Substitutions in a Nanobody Directed at a Herpetosiphon DUF402 Protein

The target was a DUF402 domain-containing protein from Herpetosiphon.

Target sequence: MSLAAYPLMAIHGFKWPKRPTAQATGYLLGADRFGHWLGISAGSAWHHSNGQQGIFEQAFVKLIPSHAYWSACFNLSDKLIDVDIVLPNQWNDQLVEEIDLEIDLLKMADGSIEIRDQAEFATVCQRWPMPTSFIEQVHSTTTQIYQQLQAQVEPFKHVGAQHLAQFLQHVAAEK

Starting nanobody, numbered sequentially rather than by an antibody scheme: EVQLVESGGGVVQPGGSLRLSCVASRITFDDSVIAWYRQTPGNQRDWLATIFSDGFTIYADSVKGRFTVSRDNAKNTVYLQMNSLRPEDTALYYCRDLGRNYWGQGTLVTVSS

Structure prediction before any mutation:
Amino acid sequence: MSLAAYPLMAIHGFKWPKRPTAQATGYLLGADRFGHWLGISAGSAWHHSNGQQGIFEQAFVKLIPSHAYWSACFNLSDKLIDVDIVLPNQWNDQLVEEIDLEIDLLKMADGSIEIRDQAEFATVCQRWPMPTSFIEQVHSTTTQIYQQLQAQVEPFKHVGAQHLAQFLQHVAAEK
Amino acid sequence: EVQLVESGGGVVQPGGSLRLSCVASRITFDDSVIAWYRQTPGNQRDWLATIFSDGFTIYADSVKGRFTVSRDNAKNTVYLQMNSLRPEDTALYYCRDLGRNYWGQGTLVTVSS
């Protein structure tokens, strides 16, 4: 069984409106009713447009739903699930682009749920105005995701962890 | 502060069984997520299994069907039941609290005839 069976995807991150941030590479693992799943191996590189770079110390999987204002990473760390509020991702053959709208929701390994960077969202909106419809979508999606994490609905209950376990059959969990 | 202590390691013949324990102090065990790893000399720690706060479990393919993780919240203990042991299972076994990123000291398992 080999990772070579999975297509590689470039992952380019941005902040609103399209200010480059991080770049990374992942494996396109496939799709299910929740969307597309990418696997990012431990030891793979990331590079930020500000010149910073490093490696991912732990493997994780990333879910990109169709036509949704969020994406999610599933981890074996203190941040079990990291949900970013984003514009719907843009795909082409070997590239996915994601425009981050600042707010993250975290399901922590201790059971708590945190919402982060709300003040940063306000600052970004002030400096780079965004359509009222996007602002409304950010707030409604944040509320919806918080409720889904709290209620432990799929894919957050078990499906994400199952995809992570399947990916870990191919790669080490940690560098 | 949380402290994790593994026990139950030892020497066993191929095909044998062992049960490891991971005992935690000062955690609300209902909310903890505990993972088991093992390490051989010169190699990275290999993830084996995770038990989530709701009792859901995931396993590495190398141990699926042979190892079972369980928890006893009243005793603040997570167990790793290891059956059908093989020489390649020889390693130092660790538990880890994912929320606090704490590791135990490890317990040695040796599988040899």

All structures and effects on binding described here were computed predictions, and none was measured.

(1) The first variant carried D54E in the binder's CDR2, where the aspartate had formed a hydrogen bond with target H158. With D54E in place, the binder was predicted to fall far short of the running best, the starting design, which was retained. The variant could not be placed reliably on the target. Since glutamate kept the charge, its extra methylene was the likely difficulty.

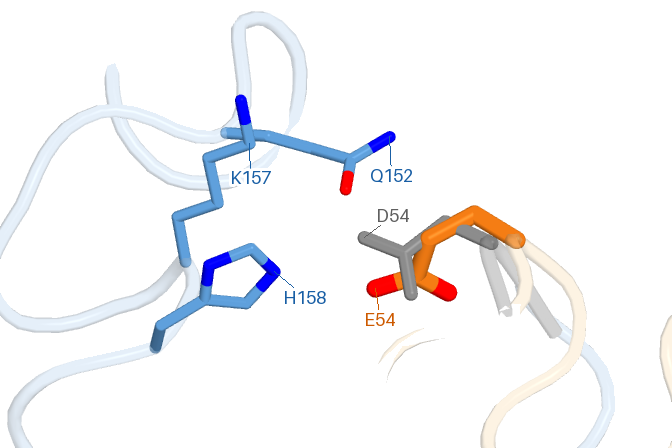
D54E overlaid on the earlier pose near target Q152, K157 and H158, with the old side chain gray, the new one orange and target residues blue. Only one of the repeated predictions is pictured each time, with dashes for its possible hydrogen bonds; some don't hold up in repeat predictions, and the text doesn't count them.

(2) V33A+D54E paired the same substitution with a smaller side chain in CDR1, where V33 had rested against target A109. The pair greatly weakened predicted binding and was dropped. No dependable pose emerged, and because D54E alone had done the same, the result said little about alanine.

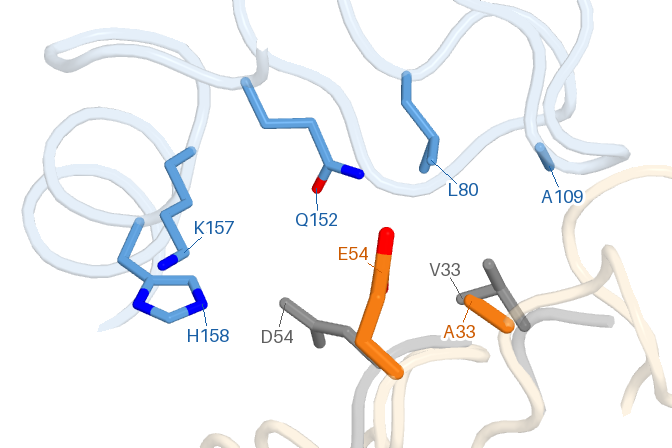
V33A+D54E overlaid on the earlier pose, with target L80, A109, Q152 and H158.

(3) T28I+D54E altered binder T28, a CDR1 residue without persistent target contact, along with the aspartate bonded to target H158. Predicted affinity came out far behind the running best. The binding mode was again uncertain, with D54E the probable cause.

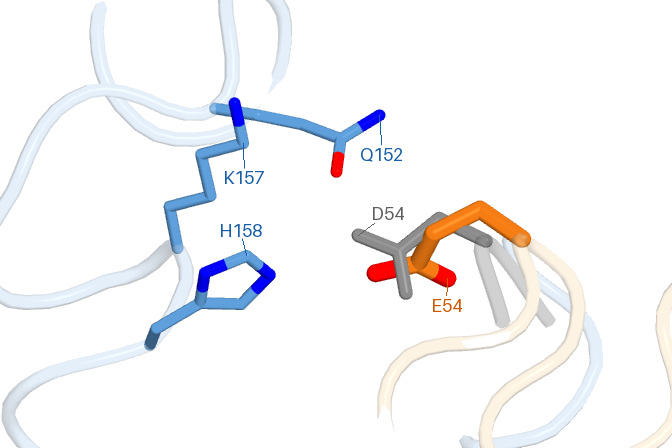
D54E from this variant on the earlier pose, beside target Q152, K157 and H158.

(4) V33T+G99P replaced the valine against target A109 and a CDR3 glycine that grazed target D78 and A109. With both in place, the binder was predicted to underperform the running best by a wide margin. The complex was too uncertain to interpret. Threonine may have brought unwanted polarity to a nonpolar contact, or proline may have constrained the loop, but neither was isolated.

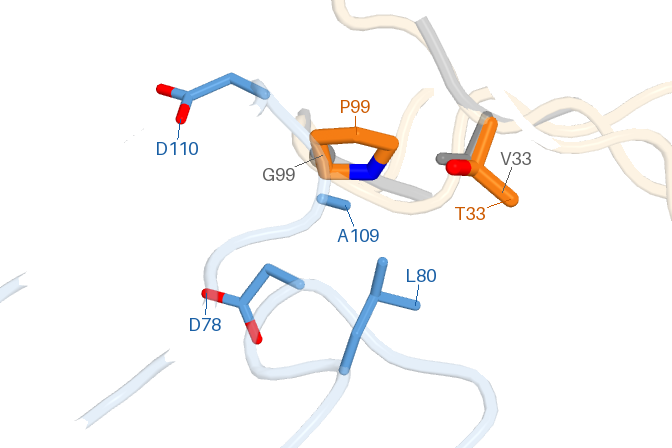
V33T+G99P on the earlier pose, with target D78, L80, A109 and D110.

(5) I58Y+L98H exchanged two aliphatic binder residues, I58 of CDR2 against target A165 and L98 of CDR3 against target L76. The L98 backbone had also hydrogen-bonded to that of target D78. These substitutions sharply weakened modelled binding and left no credible pose. Polar rings may have suited one or both nonpolar surfaces poorly.

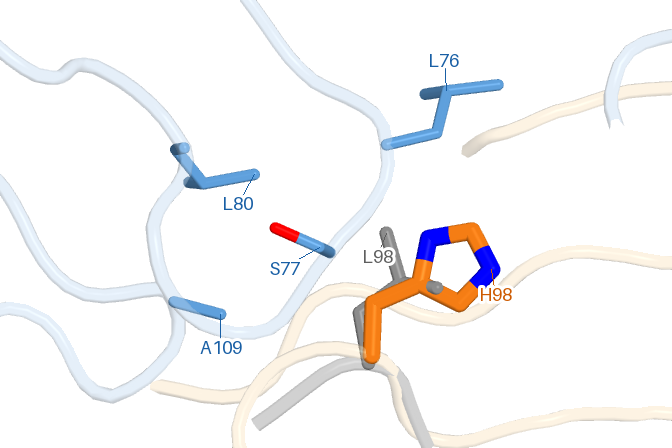
L98H on the earlier pose, among target L76, S77, L80 and A109.

(6) T28I alone changed the CDR1 threonine that had no lasting contact with the target. Its computed affinity came out ahead, and it became the running best. Isoleucine made no lasting contact either, so the contacts did not explain the gain. The result did support attributing the third variant's loss to D54E.

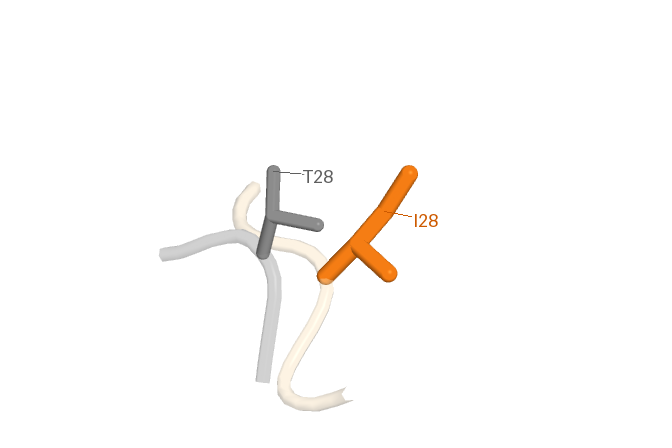
T28I, with no target residue near enough to draw.

(7) G99R put a long, cationic side chain where the binder's glycine had skimmed target D78, A109 and D110. With G99R in place, the binder was expected to bind far less well than the running best. No reliable pose was found. Although the nearby acids might have welcomed a positive charge, the position probably needed the small size or backbone freedom of glycine.

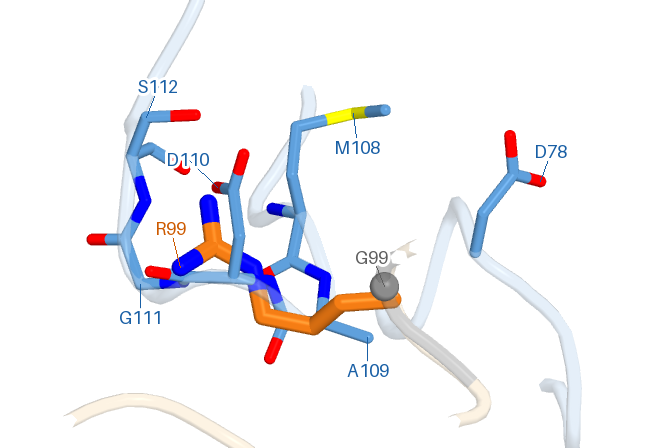
G99R on the earlier pose, with target D78 and M108 through S112.

(8) D54N+L98F neutralized the aspartate bonded to target H158 and enlarged the leucine lying on target L76. Together they markedly weakened predicted binding, and the T28I design stood. Without a trustworthy pose, the lost charge and the bulkier ring remained equally plausible causes.

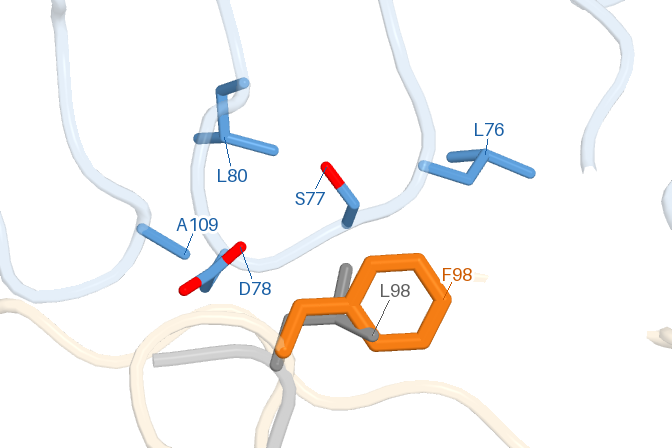
L98F on the earlier pose, near target L76, D78, L80 and A109.

(9) D31Y replaced a CDR1 aspartate in light contact with target A109, D110 and G111. Its modelled affinity came out far behind the running best. The tyrosine lay against target D110, but the salt bridge between binder R96 and target E174 disappeared. Accommodating the ring may have shifted the binder, trading a charge pair for a less useful local contact.

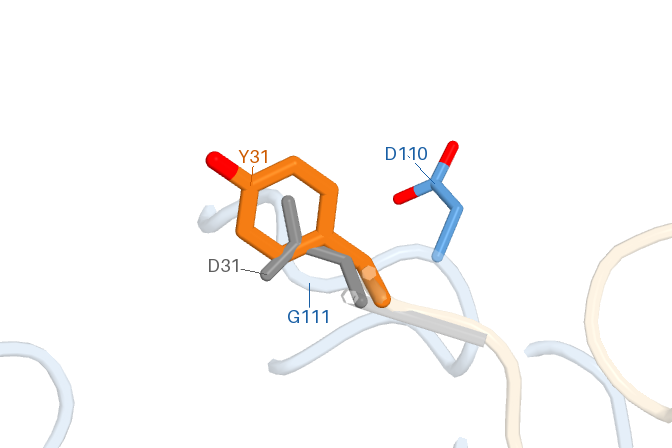
D31Y beside target D110 and G111.

(10) F29S+V33A shrank two CDR1 residues, F29, which had no consistent target contact, and V33, which lay against target A109. With both in place, the binder was predicted to outbind the running best, and they were carried forward with T28I. Binder A33 formed a main-chain hydrogen bond with target A109, suggesting that the smaller side chain let the backbones approach, although the share of F29S could not be separated. The gain came even though binder D54 lost its bond to target H158 and binder D30 now sat near the similarly charged target D110.

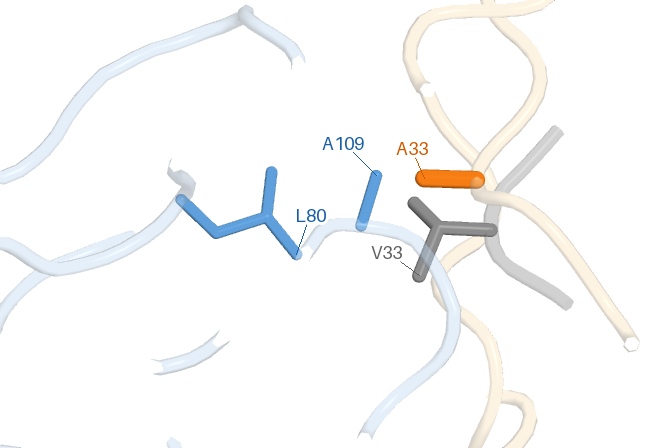
V33A with target L80 and A109.

(11) D30T+T50F removed that acid beside target D110 and enlarged CDR2 residue T50, which had rested on target L76. The combination severely weakened computed binding and was discarded. Its placement was uncertain, but since relieving charge repulsion should ordinarily help, crowding by phenylalanine seemed the likelier cause.

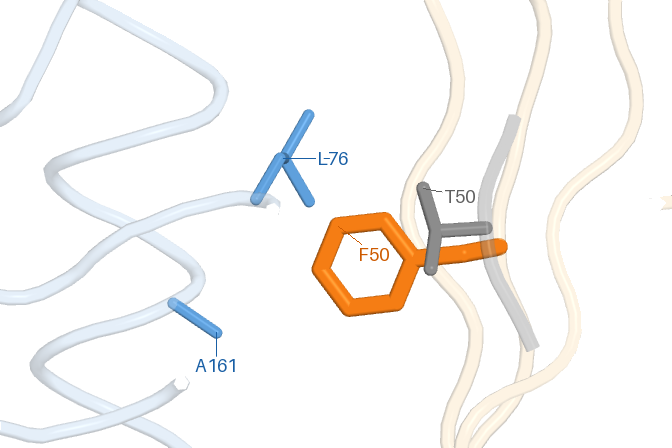
T50F with target L76 and A161.

(12) T50I+G99T changed the threonine on target L76 and the glycine at the edge of target D78 and A109. Predicted affinity came out far below the running best, with no convincing pose. Isoleucine might have been expected to suit a leucine neighbor, but added bulk at either binder position could have prevented a close fit.

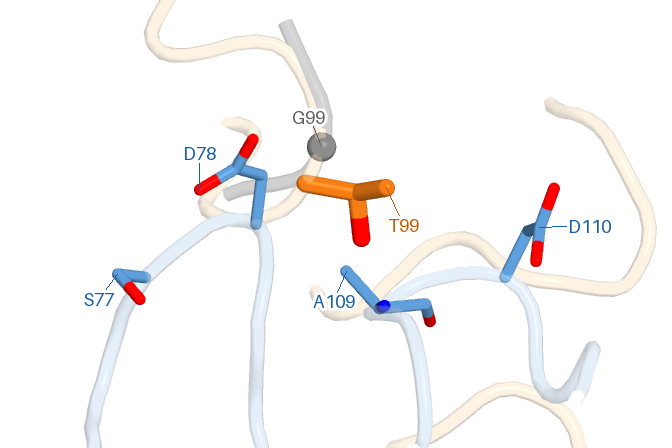
G99T on the earlier pose, near target S77, D78, A109 and D110.

(13) D54E was next applied to the current running best, in which the aspartate only brushed target Q152 and H158. With it in place, the binder was predicted to underperform badly and could not be positioned reliably. As the hydrogen bond to target H158 was already absent, poor accommodation of the longer side chain was a better explanation than loss of that bond.

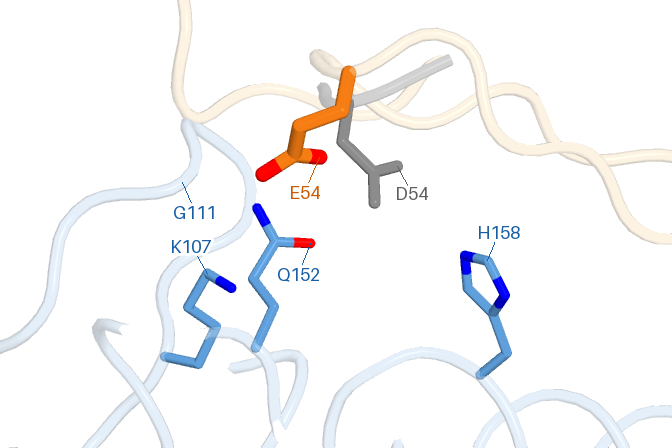
D54E on the earlier pose, with target K107, G111, Q152 and H158.

(14) D54Y+G99R enlarged two lightly engaged binder residues, one near target Q152 and H158 and the other near target D78 and A109. The pair greatly reduced predicted binding and gave no settled pose. G99R had been enough for such a loss earlier, so tyrosine could not be judged separately.

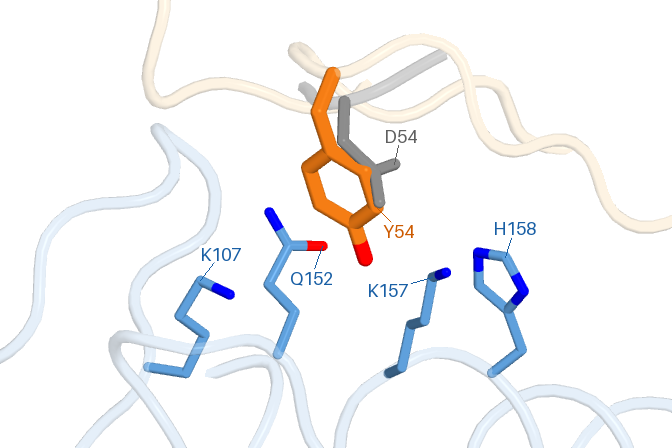
D54Y on the earlier pose, with target K107, Q152, K157 and H158.

(15) T50K replaced the binder threonine against target L76 with lysine. Its computed affinity came out far behind the running best, and the binding mode was unresolved. A long, charged side chain probably fitted poorly against this nonpolar surface, consistent with the losses in the paired variants that had enlarged T50.

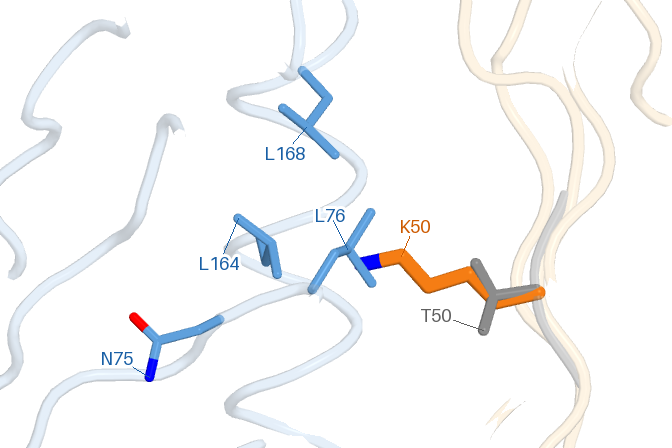
T50K on the earlier pose, among target N75, L76, L164 and L168.

(16) F56Q+L98H removed the CDR2 ring lying on target H158 and Q162, along with the leucine that touched target L76 and shared a backbone hydrogen bond with target D78. These polar substitutions greatly weakened modelled binding. No dependable complex resulted, perhaps because nonpolar packing was lost. L98H had now appeared in two poor variants, though never alone.

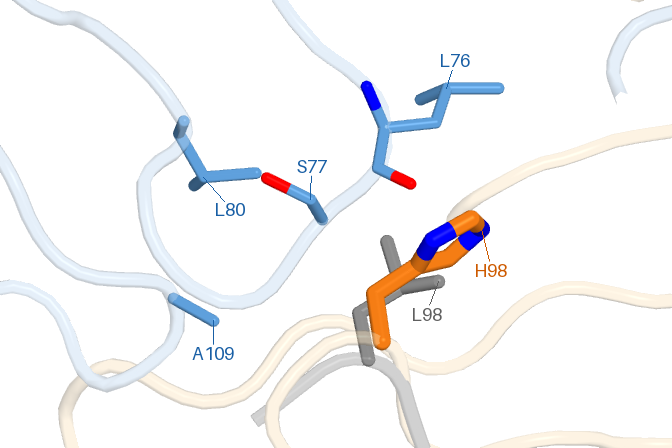
L98H on the earlier pose, near target L76, S77, L80 and A109.

(17) T50M+F56W introduced larger hydrophobic residues where the binder met target L76 and target H158 and Q162, respectively. Expected affinity came out far behind the running best, again without a reliable pose. Either side chain may have been too large for its site, and greater hydrophobicity did not appear to compensate.

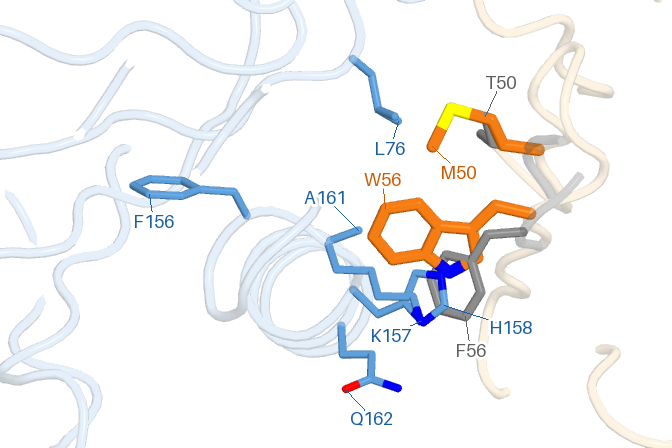
T50M+F56W on the earlier pose, with target L76, H158, A161 and Q162.

(18) D31S+I34M changed two CDR1 residues, D31, which grazed target A109 and D110, and I34, which had no regular target contact. Predicted affinity came out ahead of the running best, and both substitutions were kept. Serine retained the light contacts and methionine made no lasting ones, but binder A33 now also rested against target L80. Removing an acid near target D110 may have eased repulsion, or methionine may have adjusted the loop from within; the two effects were not separated.

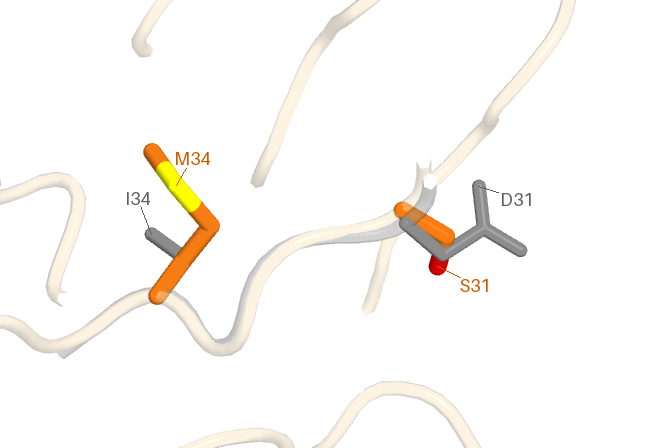
D31S+I34M, with no target residue close enough to show.

The best design overall carried T28I+F29S+D31S+V33A+I34M, all in CDR1. It was predicted to bind far better than the starting nanobody, and its interface was modelled with confidence.

Final sequence: EVQLVESGGGVVQPGGSLRLSCVASRIISDSSAMAWYRQTPGNQRDWLATIFSDGFTIYADSVKGRFTVSRDNAKNTVYLQMNSLRPEDTALYYCRDLGRNYWGQGTLVTVSS

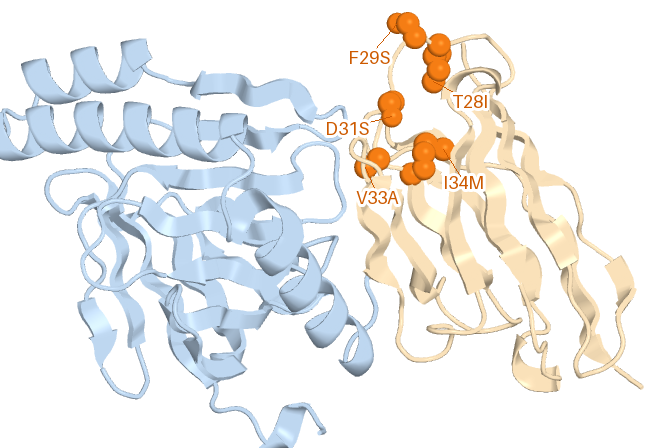
The whole final complex, with the target pale blue, the binder pale orange and side chains that differ from the start as orange spheres.

Taken together, the predictions favored a closely fitted, largely nonpolar center. Binder W47, the compact T50 and the aliphatic L98 gathered around target L76, while the aromatic F52 and F56 and the aliphatic I58 covered target L80 and the helix from H158 to A165. Binder A33 and L98 made backbone hydrogen bonds to target A109 and D78. Polar side chains completed the interface, with binder R96 forming a salt bridge and Y37 a hydrogen bond to target E174, and binder Q44 bonding to the backbone of target K175.

The predicted gains lay in the binder's CDR1: isoleucine at 28, serine at 29 together with alanine at 33, and serine at 31 together with methionine at 34. Elsewhere the predictions favored keeping binder T50, D54 and G99, even though the last two made little contact. Single substitutions argued directly against lysine at 50, glutamate at 54, arginine at 99 and tyrosine at 31. Replacing binder F56, I58 or L98 was also disfavored, but that evidence came only from paired substitutions.